# Designing a minibinder against a bacterial family 3 solute-binding protein

The binder covers a mixed surface on the target, a bacterial solute-binding protein family 3/N-terminal domain-containing protein. Tyrosine-bearing strands and loops lie beside helices that display both hydrophobic and acidic side chains. The 94-residue starting binder meets this surface mainly through its first helix and its C-terminal loop.

Target sequence: MELMPKKGNGILYATLMLFVLLGMYGLRRCAVDNNHSSAEIRPSGADTIDVAIEYTPLVCYTYGDTLGGLHYDMLRDIASRHGLVVKFHPVTSFEKSLPLIHDSIVDLLVADLPMTAEFRQRYRFLEPVVVDRQVLVQLRDSVKGHGAVRNPLDLGGDTIWIAAGSSVESRIKSLGREIGDTIYVKSESDYGPEQLAIMTALGEIQGAVISRRVAQEIAGDYPQLDVVTEVSFNQFQSWISAHRYSALADSLDSWIKSYKGTPDYDNLLKRYGAF

Starting binder: MTPLDYRRYDYKIMAEILKAKKAGKAPDAAVRKIAKMIYSMPGSMLSLKIEKLLAKKYGIKPGKYTLKDIIKLLKELLSDDSSGFSLNFSNLDD

Backbone model:
Amino acid sequence: MELMPKKGNGILYATLMLFVLLGMYGLRRCAVDNNHSSAEIRPSGADTIDVAIEYTPLVCYTYGDTLGGLHYDMLRDIASRHGLVVKFHPVTSFEKSLPLIHDSIVDLLVADLPMTAEFRQRYRFLEPVVVDRQVLVQLRDSVKGHGAVRNPLDLGGDTIWIAAGSSVESRIKSLGREIGDTIYVKSESDYGPEQLAIMTALGEIQGAVISRRVAQEIAGDYPQLDVVTEVSFNQFQSWISAHRYSALADSLDSWIKSYKGTPDYDNLLKRYGAF
Amino acid sequence: MTPLDYRRYDYKIMAEILKAKKAGKAPDAAVRKIAKMIYSMPGSMLSLKIEKLLAKKYGIKPGKYTLKDIIKLLKELLSDDSSGFSLNFSNLDD
Repeated sequence: MELMPKKGNGILYATLMLFVLLGMYGLRRCAVDNNHSSAEIRPSGADTIDVAIEYTPLVCYTYGDTLGGLHYDMLRDIASRHGLVVKFHPVTSFEKSLPLIHDSIVDLLVADLPMTAEFRQRYRFLEPVVVDRQVLVQLRDSVKGHGAVRNPLDLGGDTIWIAAGSSVESRIKSLGREIGDTIYVKSESDYGPEQLAIMTALGEIQGAVISRRVAQEIAGDYPQLDVVTEVSFNQFQSWISAHRYSALADSLDSWIKSYKGTPDYDNLLKRYGAF
Repeated sequence: MTPLDYRRYDYKIMAEILKAKKAGKAPDAAVRKIAKMIYSMPGSMLSLKIEKLLAKKYGIKPGKYTLKDIIKLLKELLSDDSSGFSLNFSNLDD
């Protein structure tokens, strides 16, 4: 680790200076954006909007030296149709986006968020952009000793994995109460929905309940998976406006609704397997 | 390469990591295979996470890491005593 020759001393100073400059740039950008963000996004023409966007595979994803993703592409297309320039502020979690919203740094949050009653009370959810469901991921019936579950009420006594913090836990617990049996729920913060599907395909766990979109994408490479049994009702995925009452938020609602009626929306869903 | 192609490649890497973690102590061959897969697909979400970890743990600049750097990191992360290497994308910058 300490392999820094005399040239390495110069590299060390350059590295430290870079980190200091990056830190100062980040602090300056934050302070400047707070003080001047409304000026750069001078919305007298609504020409520029600031968007917090979550880095997750279904929202915004790196590939090569570019960005993509269902929500990312959708917002860019909608904004382009209406003459808006989008400034993206990437975040890695919902909690990291909250200061941006509360400090008026961003106008819009684009993320894969839980649609809870608490969140609906606190934030304005725009017209839903996509609909999803939670499905059971399990091995196919073709295994003679392992019948696939088709009715969630038949999960009594089974161990089912979920992503840590998933809202579907309450749904599974309710199912257990309905059948008068325990459905054992397991999770680990180190395993997201994608890993749970792969673990099921590898025979490491009995099954998981995850997003249908994730399940179907993984099942494309793991034909042994059965992903058809739905566990939840429709889960609407919406963007959050930073302002409950604004002309921008009203326009975005209308533009999303109009966009969903176009062939480009259908083509976008097909490209990302979100049909 | 499409966004889907990058995600499917990351899923293959995840599968290899999960297999190695099941053994409790990842074999050197598995670690080298995983490291080569990560090194071969710069710009994926997993490669980005590895790049951030290399910077955080070893002070290596983004884009300046080598295959040996990834192997060293993976040996630490996949050891029996590792304190949690998260594959959850929501923990990308942790």

Every structure and binding effect described here is computed, not measured. Each candidate is built from the working design, the best so far, and compared with it. Target residues are labelled as such; all others belong to the binder.

## Proline 3 to tryptophan, lysine 57 to phenylalanine

Here is what these mutations do in the model: they lower affinity. Pro3, in the first helix, rests against target Tyr63 and Tyr272. The much larger Trp3 keeps target Tyr272, leaves Tyr63 and reaches target Pro57, Leu58, Tyr61, Gly68 and Gly69. The binder shifts, perhaps to accommodate the ring. Position 57 has no lasting contact in either form, and the starting design stays.

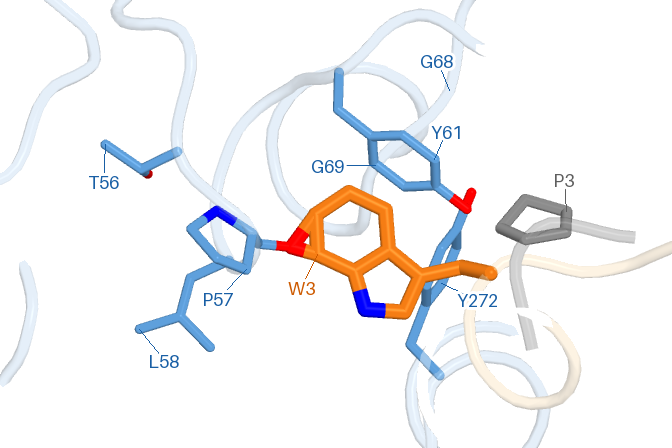
Proline 3 to tryptophan near target Pro57, Tyr61 and Tyr272, with the old side chain gray, the new one orange and target residues blue. Each close-up shows one of several predicted models, with close polar atoms joined by dashes; the description keeps to bonds found in a majority of the models.

## Tyrosine 6 to leucine, phenylalanine 85 to histidine, aspartate 93 to serine

Once these mutations are made, the binder is predicted to grip far more loosely than the working design. Tyr6 lies against target Tyr63 and Gly64, while Phe85 and Asp93, in the C-terminal loop, only graze target Asp190 and Thr92. The candidate has no reliable pose, so contacts cannot explain the loss.

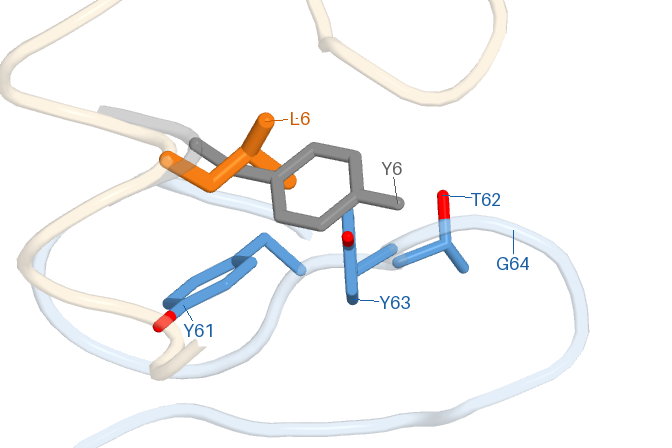
Tyrosine 6 to leucine beside target Tyr61, Thr62, Tyr63 and Gly64.

## Glycine 43 to asparagine, leucine 92 to arginine

With Asn43 and Arg92, the binder likely ranks below the working design. Both loop positions turn glancing contacts into packing, on target Gly64 and Thr92 respectively. However, Leu87 and Asn88 lose their backbone hydrogen bonds to target Asp190, and Leu87 stops packing on target Gln195. That loosened anchorage may outweigh the additions.

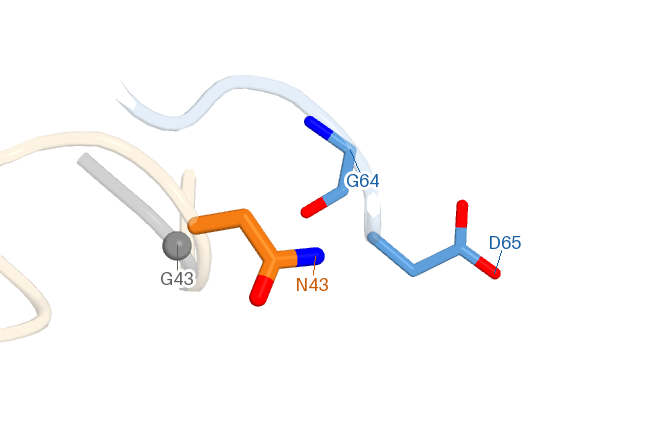
Glycine 43 to asparagine beside target Gly64 and Asp65.

## Glycine 43 to alanine, lysine 72 to tyrosine

In simulations of the complex, this candidate binds far less favorably, and no dependable pose emerges. Gly43 skims target Thr62, Tyr63 and Gly64, whereas Lys72, in the fourth helix, has no stable contact. The loop may need glycine's backbone freedom, though neither mutation at 43 is made alone.

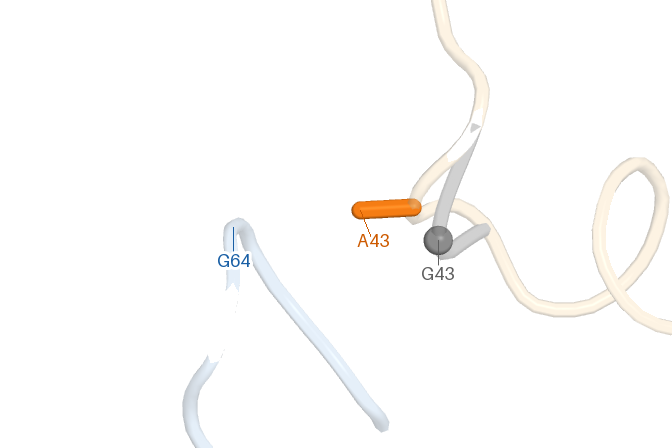
Glycine 43 to alanine beside target Gly64.

## Lysine 21 to glutamate, proline 42 to phenylalanine, leucine 87 to asparagine

Should the binder carry these mutations, its predicted affinity falls sharply. Lys21 and Pro42 only brush target Tyr191 and Gly64. Leu87 does more, packing on target Gln195 while its backbone bonds to target Asp190 and Gln195. A polar replacement could unsettle that anchor, but the candidate's pose is too uncertain to tell.

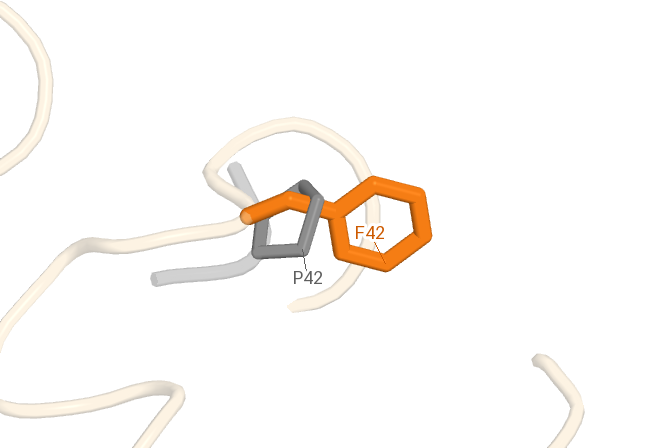
Proline 42 to phenylalanine, laid onto the earlier design's pose, with no target residue close enough to draw.

## Tyrosine 11 to arginine, lysine 22 to alanine

The computed binding call for this pair is a large loss, with no trustworthy pose. In the first helix, Tyr11 packs against target Glu194, Glu217 and Ile218 and hydrogen-bonds to Glu217; Lys22 rests on target Glu204. Arginine might seem suited to the glutamates, but its charge may fit poorly beside target Ile218. Alanine also gives up a polar group near target Glu204.

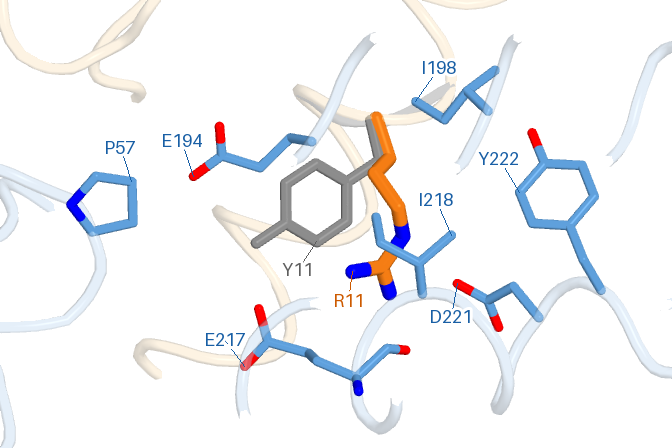
Tyrosine 11 to arginine, laid onto the earlier design's pose, near target Glu194, Ile198, Glu217 and Ile218.

## Aspartate 10 to glutamate, asparagine 88 to aspartate, aspartate 93 to arginine

These mutations greatly lower modelled affinity and leave the binder's placement unresolved. Asp10 has no persistent contact and Asp93 only a marginal one. Asn88, however, hydrogen-bonds to the backbone of target Ser189 and Asp190 and packs on target Tyr191 and Gly192. Aspartate cannot donate a side-chain hydrogen bond and may be repelled by target Asp190.

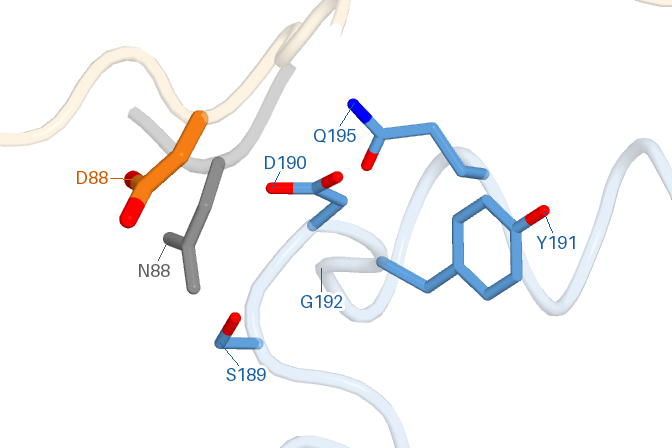
Asparagine 88 to aspartate beside target Ser189, Asp190, Tyr191 and Gly192.

## Arginine 8 to lysine, methionine 45 to glutamate, tyrosine 58 to lysine

Once these three are in place, the expected grip is much looser, and the model finds no convincing pose. Arg8 forms a salt bridge with target Asp221, which lysine could in principle keep. Met45, in the third helix, lies on target Tyr61, an aromatic surface that plausibly suits glutamate poorly. Tyr58 has no steady contact. The starting design remains the working design.

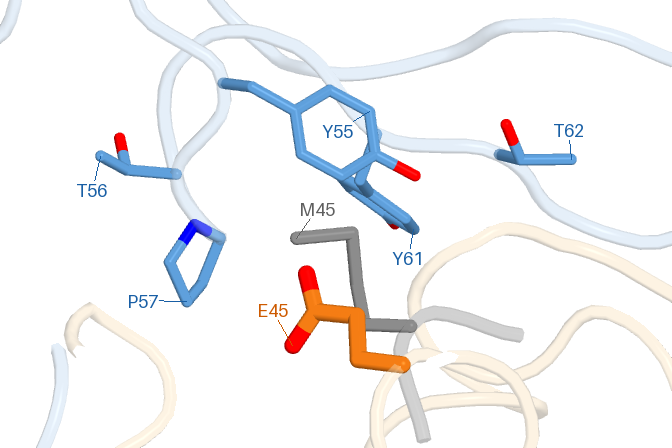
Methionine 45 to glutamate near target Tyr55, Pro57, Tyr61 and Thr62.

## Tyrosine 6 to glycine, tyrosine 11 to isoleucine, lysine 22 to serine

With Gly6, Ile11 and Ser22, the binder likely ranks far above the working design. Gly6 only grazes target Tyr63, where tyrosine packed. Ile11 keeps packing on target Glu217 and Ile218 but gives up target Glu194 and the hydrogen bond. Ser22 stays against target Glu204 and adds a hydrogen bond to it.

Elsewhere, Met1 gains target Tyr63, and Pro3 gains target Tyr61 and Thr62 while leaving Tyr272. Leu4 leaves target Glu217, and the Arg8 salt bridge disappears. Removing two bulky rings may let the helix seat better, though no single mutation can be credited. All three carry forward into the new working design.

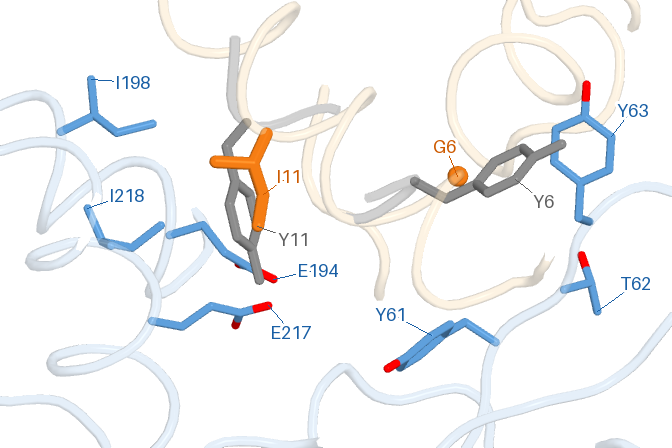
Tyrosine 11 to isoleucine and tyrosine 6 to glycine, with target Tyr61, Tyr63, Glu194, Glu217 and Ile218.

## Arginine 7 to lysine, glycine 43 to leucine, serine 86 to proline

In simulations, this candidate binds far less favorably than the new working design. Arg7, in the first helix, bridges both target Glu194 and Glu217. Lys7 still packs on target Tyr61 and bonds to the backbone of target Pro57, but bridges only Glu194, perhaps because it lacks arginine's broad charged head.

Leu43 keeps the backbone bond to target Gly64 but trades a hydrogen bond to target Tyr63 for packing. Pro86 loses serine's contact with target Asp190. Leu87 newly packs on target Tyr191, evidently without compensating.

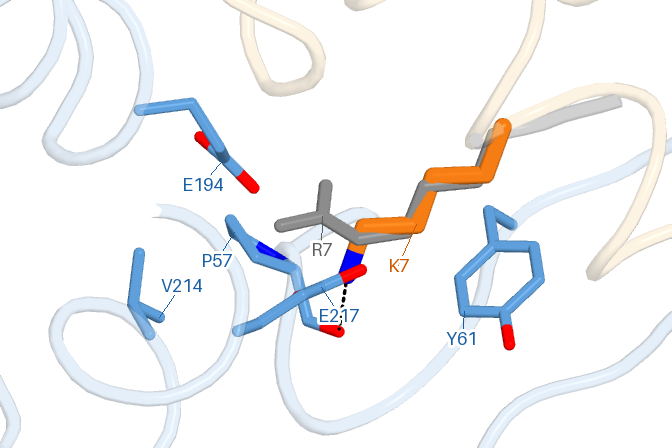
Arginine 7 to lysine near target Pro57, Tyr61, Glu194 and Glu217.

## Leucine 4 to serine, asparagine 88 to aspartate

Should the binder take Ser4 and Asp88, its computed affinity drops steeply. Leu4 packs on target Arg271 and Tyr272, whereas the small, polar serine scarcely reaches Tyr272. Asp88 loses asparagine's bond to target Ser189 and its packing on target Tyr191, and the pose shifts. This again suggests that an acid is unwelcome beside target Asp190.

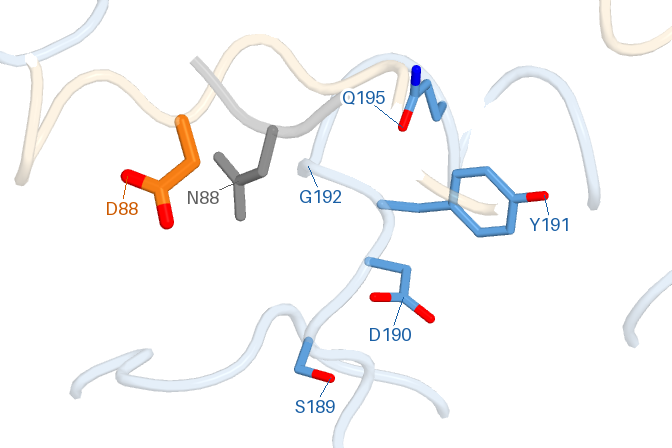
Asparagine 88 to aspartate near target Ser189, Asp190, Tyr191 and Gln195.

## Leucine 18 to arginine, asparagine 88 to tryptophan

The predicted call for this pair is a large loss, without a credible pose. Leu18, in the first helix, sits on target Gln195, Ile198 and Met199, a largely hydrophobic patch where a charge is probably costly. Tryptophan may also be too bulky to reproduce Asn88's bond to target Ser189.

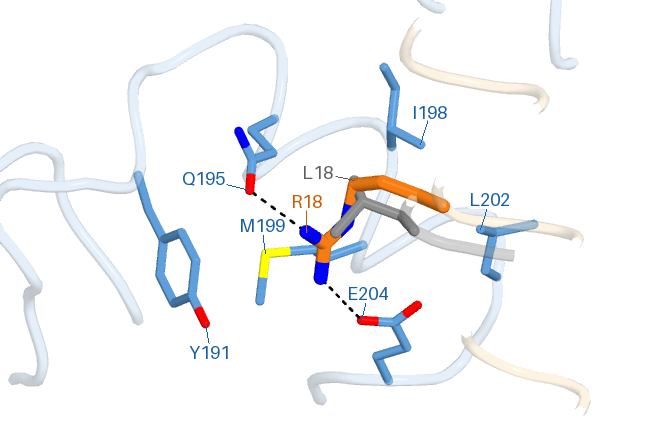
Leucine 18 to arginine near target Gln195, Ile198, Met199 and Leu202.

## Arginine 7 to alanine, leucine 18 to arginine

Here is what Ala7 and Arg18 do to predicted affinity: they lower it greatly. No reliable pose results. Alanine cannot bridge target Glu194 and Glu217, and Arg18 again brings charge to the patch around target Ile198. Either could account for the loss.

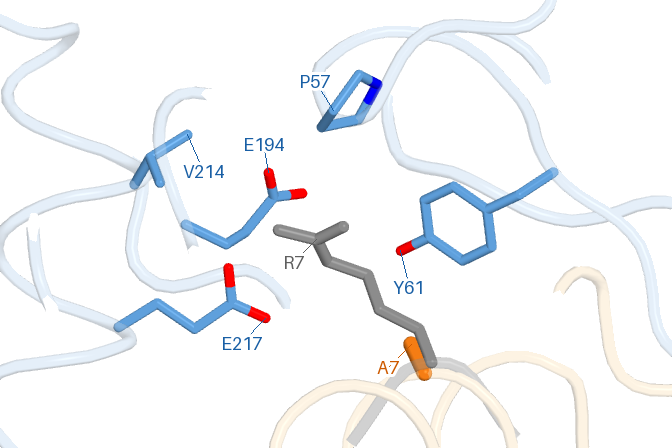
Arginine 7 to alanine, laid onto the earlier design's pose, near target Pro57, Tyr61, Glu194 and Glu217.

## Proline 3 to alanine, arginine 7 to lysine, leucine 87 to arginine

Once these mutations are made, the modelled grip is far looser and the pose uncertain. Pro3 nestles among target Tyr61 to Tyr63 and Thr66 to Gly68, a spot alanine would fill less fully. Lys7 may again lose a salt bridge, and Arg87 may disturb the backbone bond Leu87 makes to target Gln195.

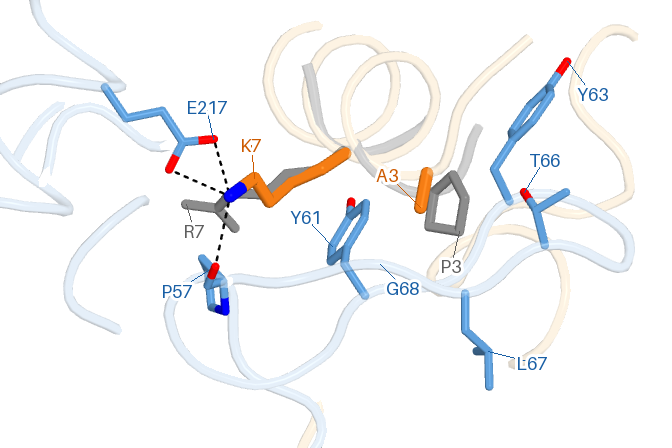
Proline 3 to alanine and arginine 7 to lysine, with target Pro57, Tyr61, Tyr63, Leu67 and Glu217.

## Glycine 6 to tyrosine, serine 44 to threonine, serine 86 to asparagine

With these mutations, the binder likely ranks below the working design. The restored Tyr6 packs on target Tyr63 and Gly64 and hydrogen-bonds to the latter's backbone. Thr44 loses serine's contact with target Tyr63, while Asn86 keeps target Asp190. The binder shifts: Met1 leaves target Tyr63, and Pro3 leaves target Thr62 and Thr66. The ring may gain its own contacts at its neighbors' expense.

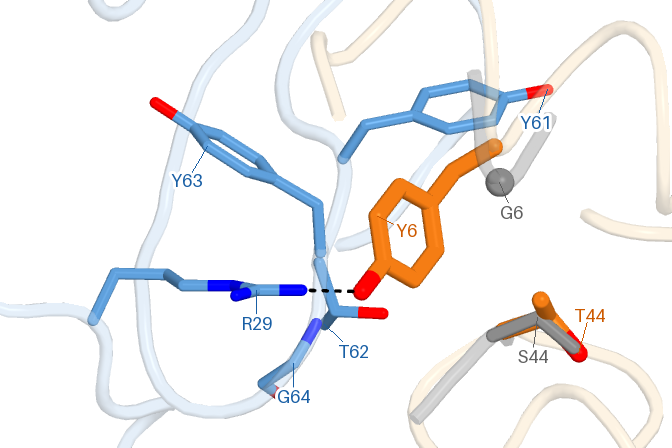
Glycine 6 to tyrosine and serine 44 to threonine near target Tyr61, Thr62, Tyr63 and Gly64, with the old binder laid onto the new pose.

## Isoleucine 11 to valine, lysine 19 to asparagine

In simulations, this candidate binds far less favorably and has no dependable placement. Ile11 packs on target Glu217 and Ile218, and Lys19 lies against target Leu202. Both replacements are shorter and may fall short of those partners.

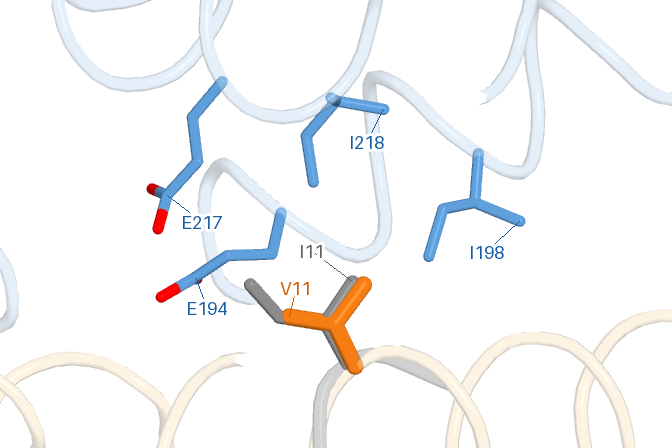
Isoleucine 11 to valine, laid onto the earlier design's pose, near target Glu194, Ile198, Glu217 and Ile218.

## Isoleucine 11 to leucine, phenylalanine 89 to methionine

Should the binder carry Leu11 and Met89, its predicted affinity rises. Leu11 keeps target Ile218 and exchanges target Glu217 for Glu194. Position 89 stays marginal, brushing target Tyr55 instead of Glu194. Lys21 gains a hydrogen bond to target Tyr191, while Met14 leaves target Gln195. Leucine's different branching may fit better, although its effect is not isolated. Both mutations are kept.

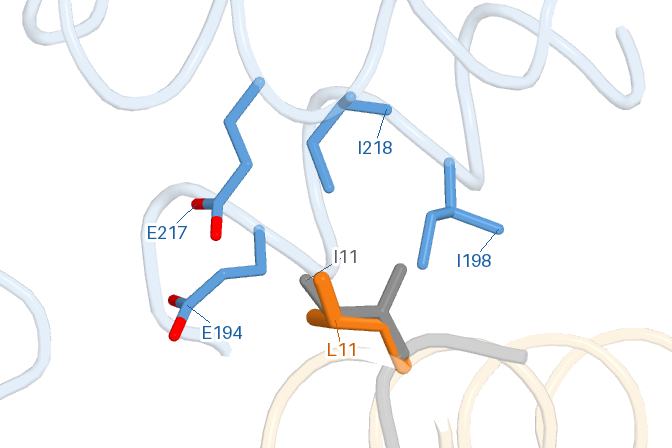
Isoleucine 11 to leucine near target Glu194, Ile198, Glu217 and Ile218.

## The final design

That candidate is the best overall, with a confidently modelled interface and far better predicted binding than the start. It carries tyrosine 6 to glycine, tyrosine 11 to leucine, lysine 22 to serine and phenylalanine 89 to methionine.

Final binder: MTPLDGRRYDLKIMAEILKAKSAGKAPDAAVRKIAKMIYSMPGSMLSLKIEKLLAKKYGIKPGKYTLKDIIKLLKELLSDDSSGFSLNMSNLDD

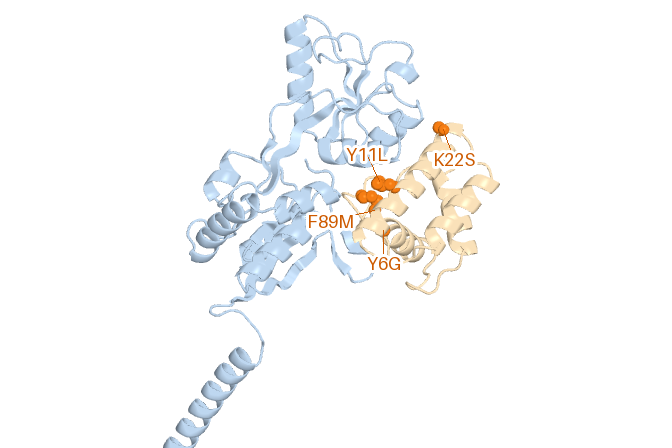
The whole final complex, with the target pale blue, the binder pale orange and side chains that differ from the start as orange spheres.

## What this target wants from a binder

Because the mutations come in groups, these preferences are inferences. The predictions favor a closely seated first helix, with compact Pro3 against the target's strands, Leu4 on target Arg271 and Tyr272, and minimal bulk at position 6. They favor Arg7 spanning target Glu194 and Glu217, a leucine-sized hydrophobe at 11 against target Ile218, and Leu18 on target Ile198 and Met199. At 22, they favor a small hydrogen-bond donor for target Glu204.

Outside that helix, they favor Gly43 bonding to target Gly64, hydrophobic Met45 on target Tyr61, and Leu87 and Asn88 holding the target loop around Asp190 through backbone hydrogen bonds.

They disfavor large rings at 3 and 6, shorter side chains at 7, any side chain at 43, charge at 11, 18 or 45, and aspartate or tryptophan at 88. They also disfavor added local contacts that come at the cost of these anchors.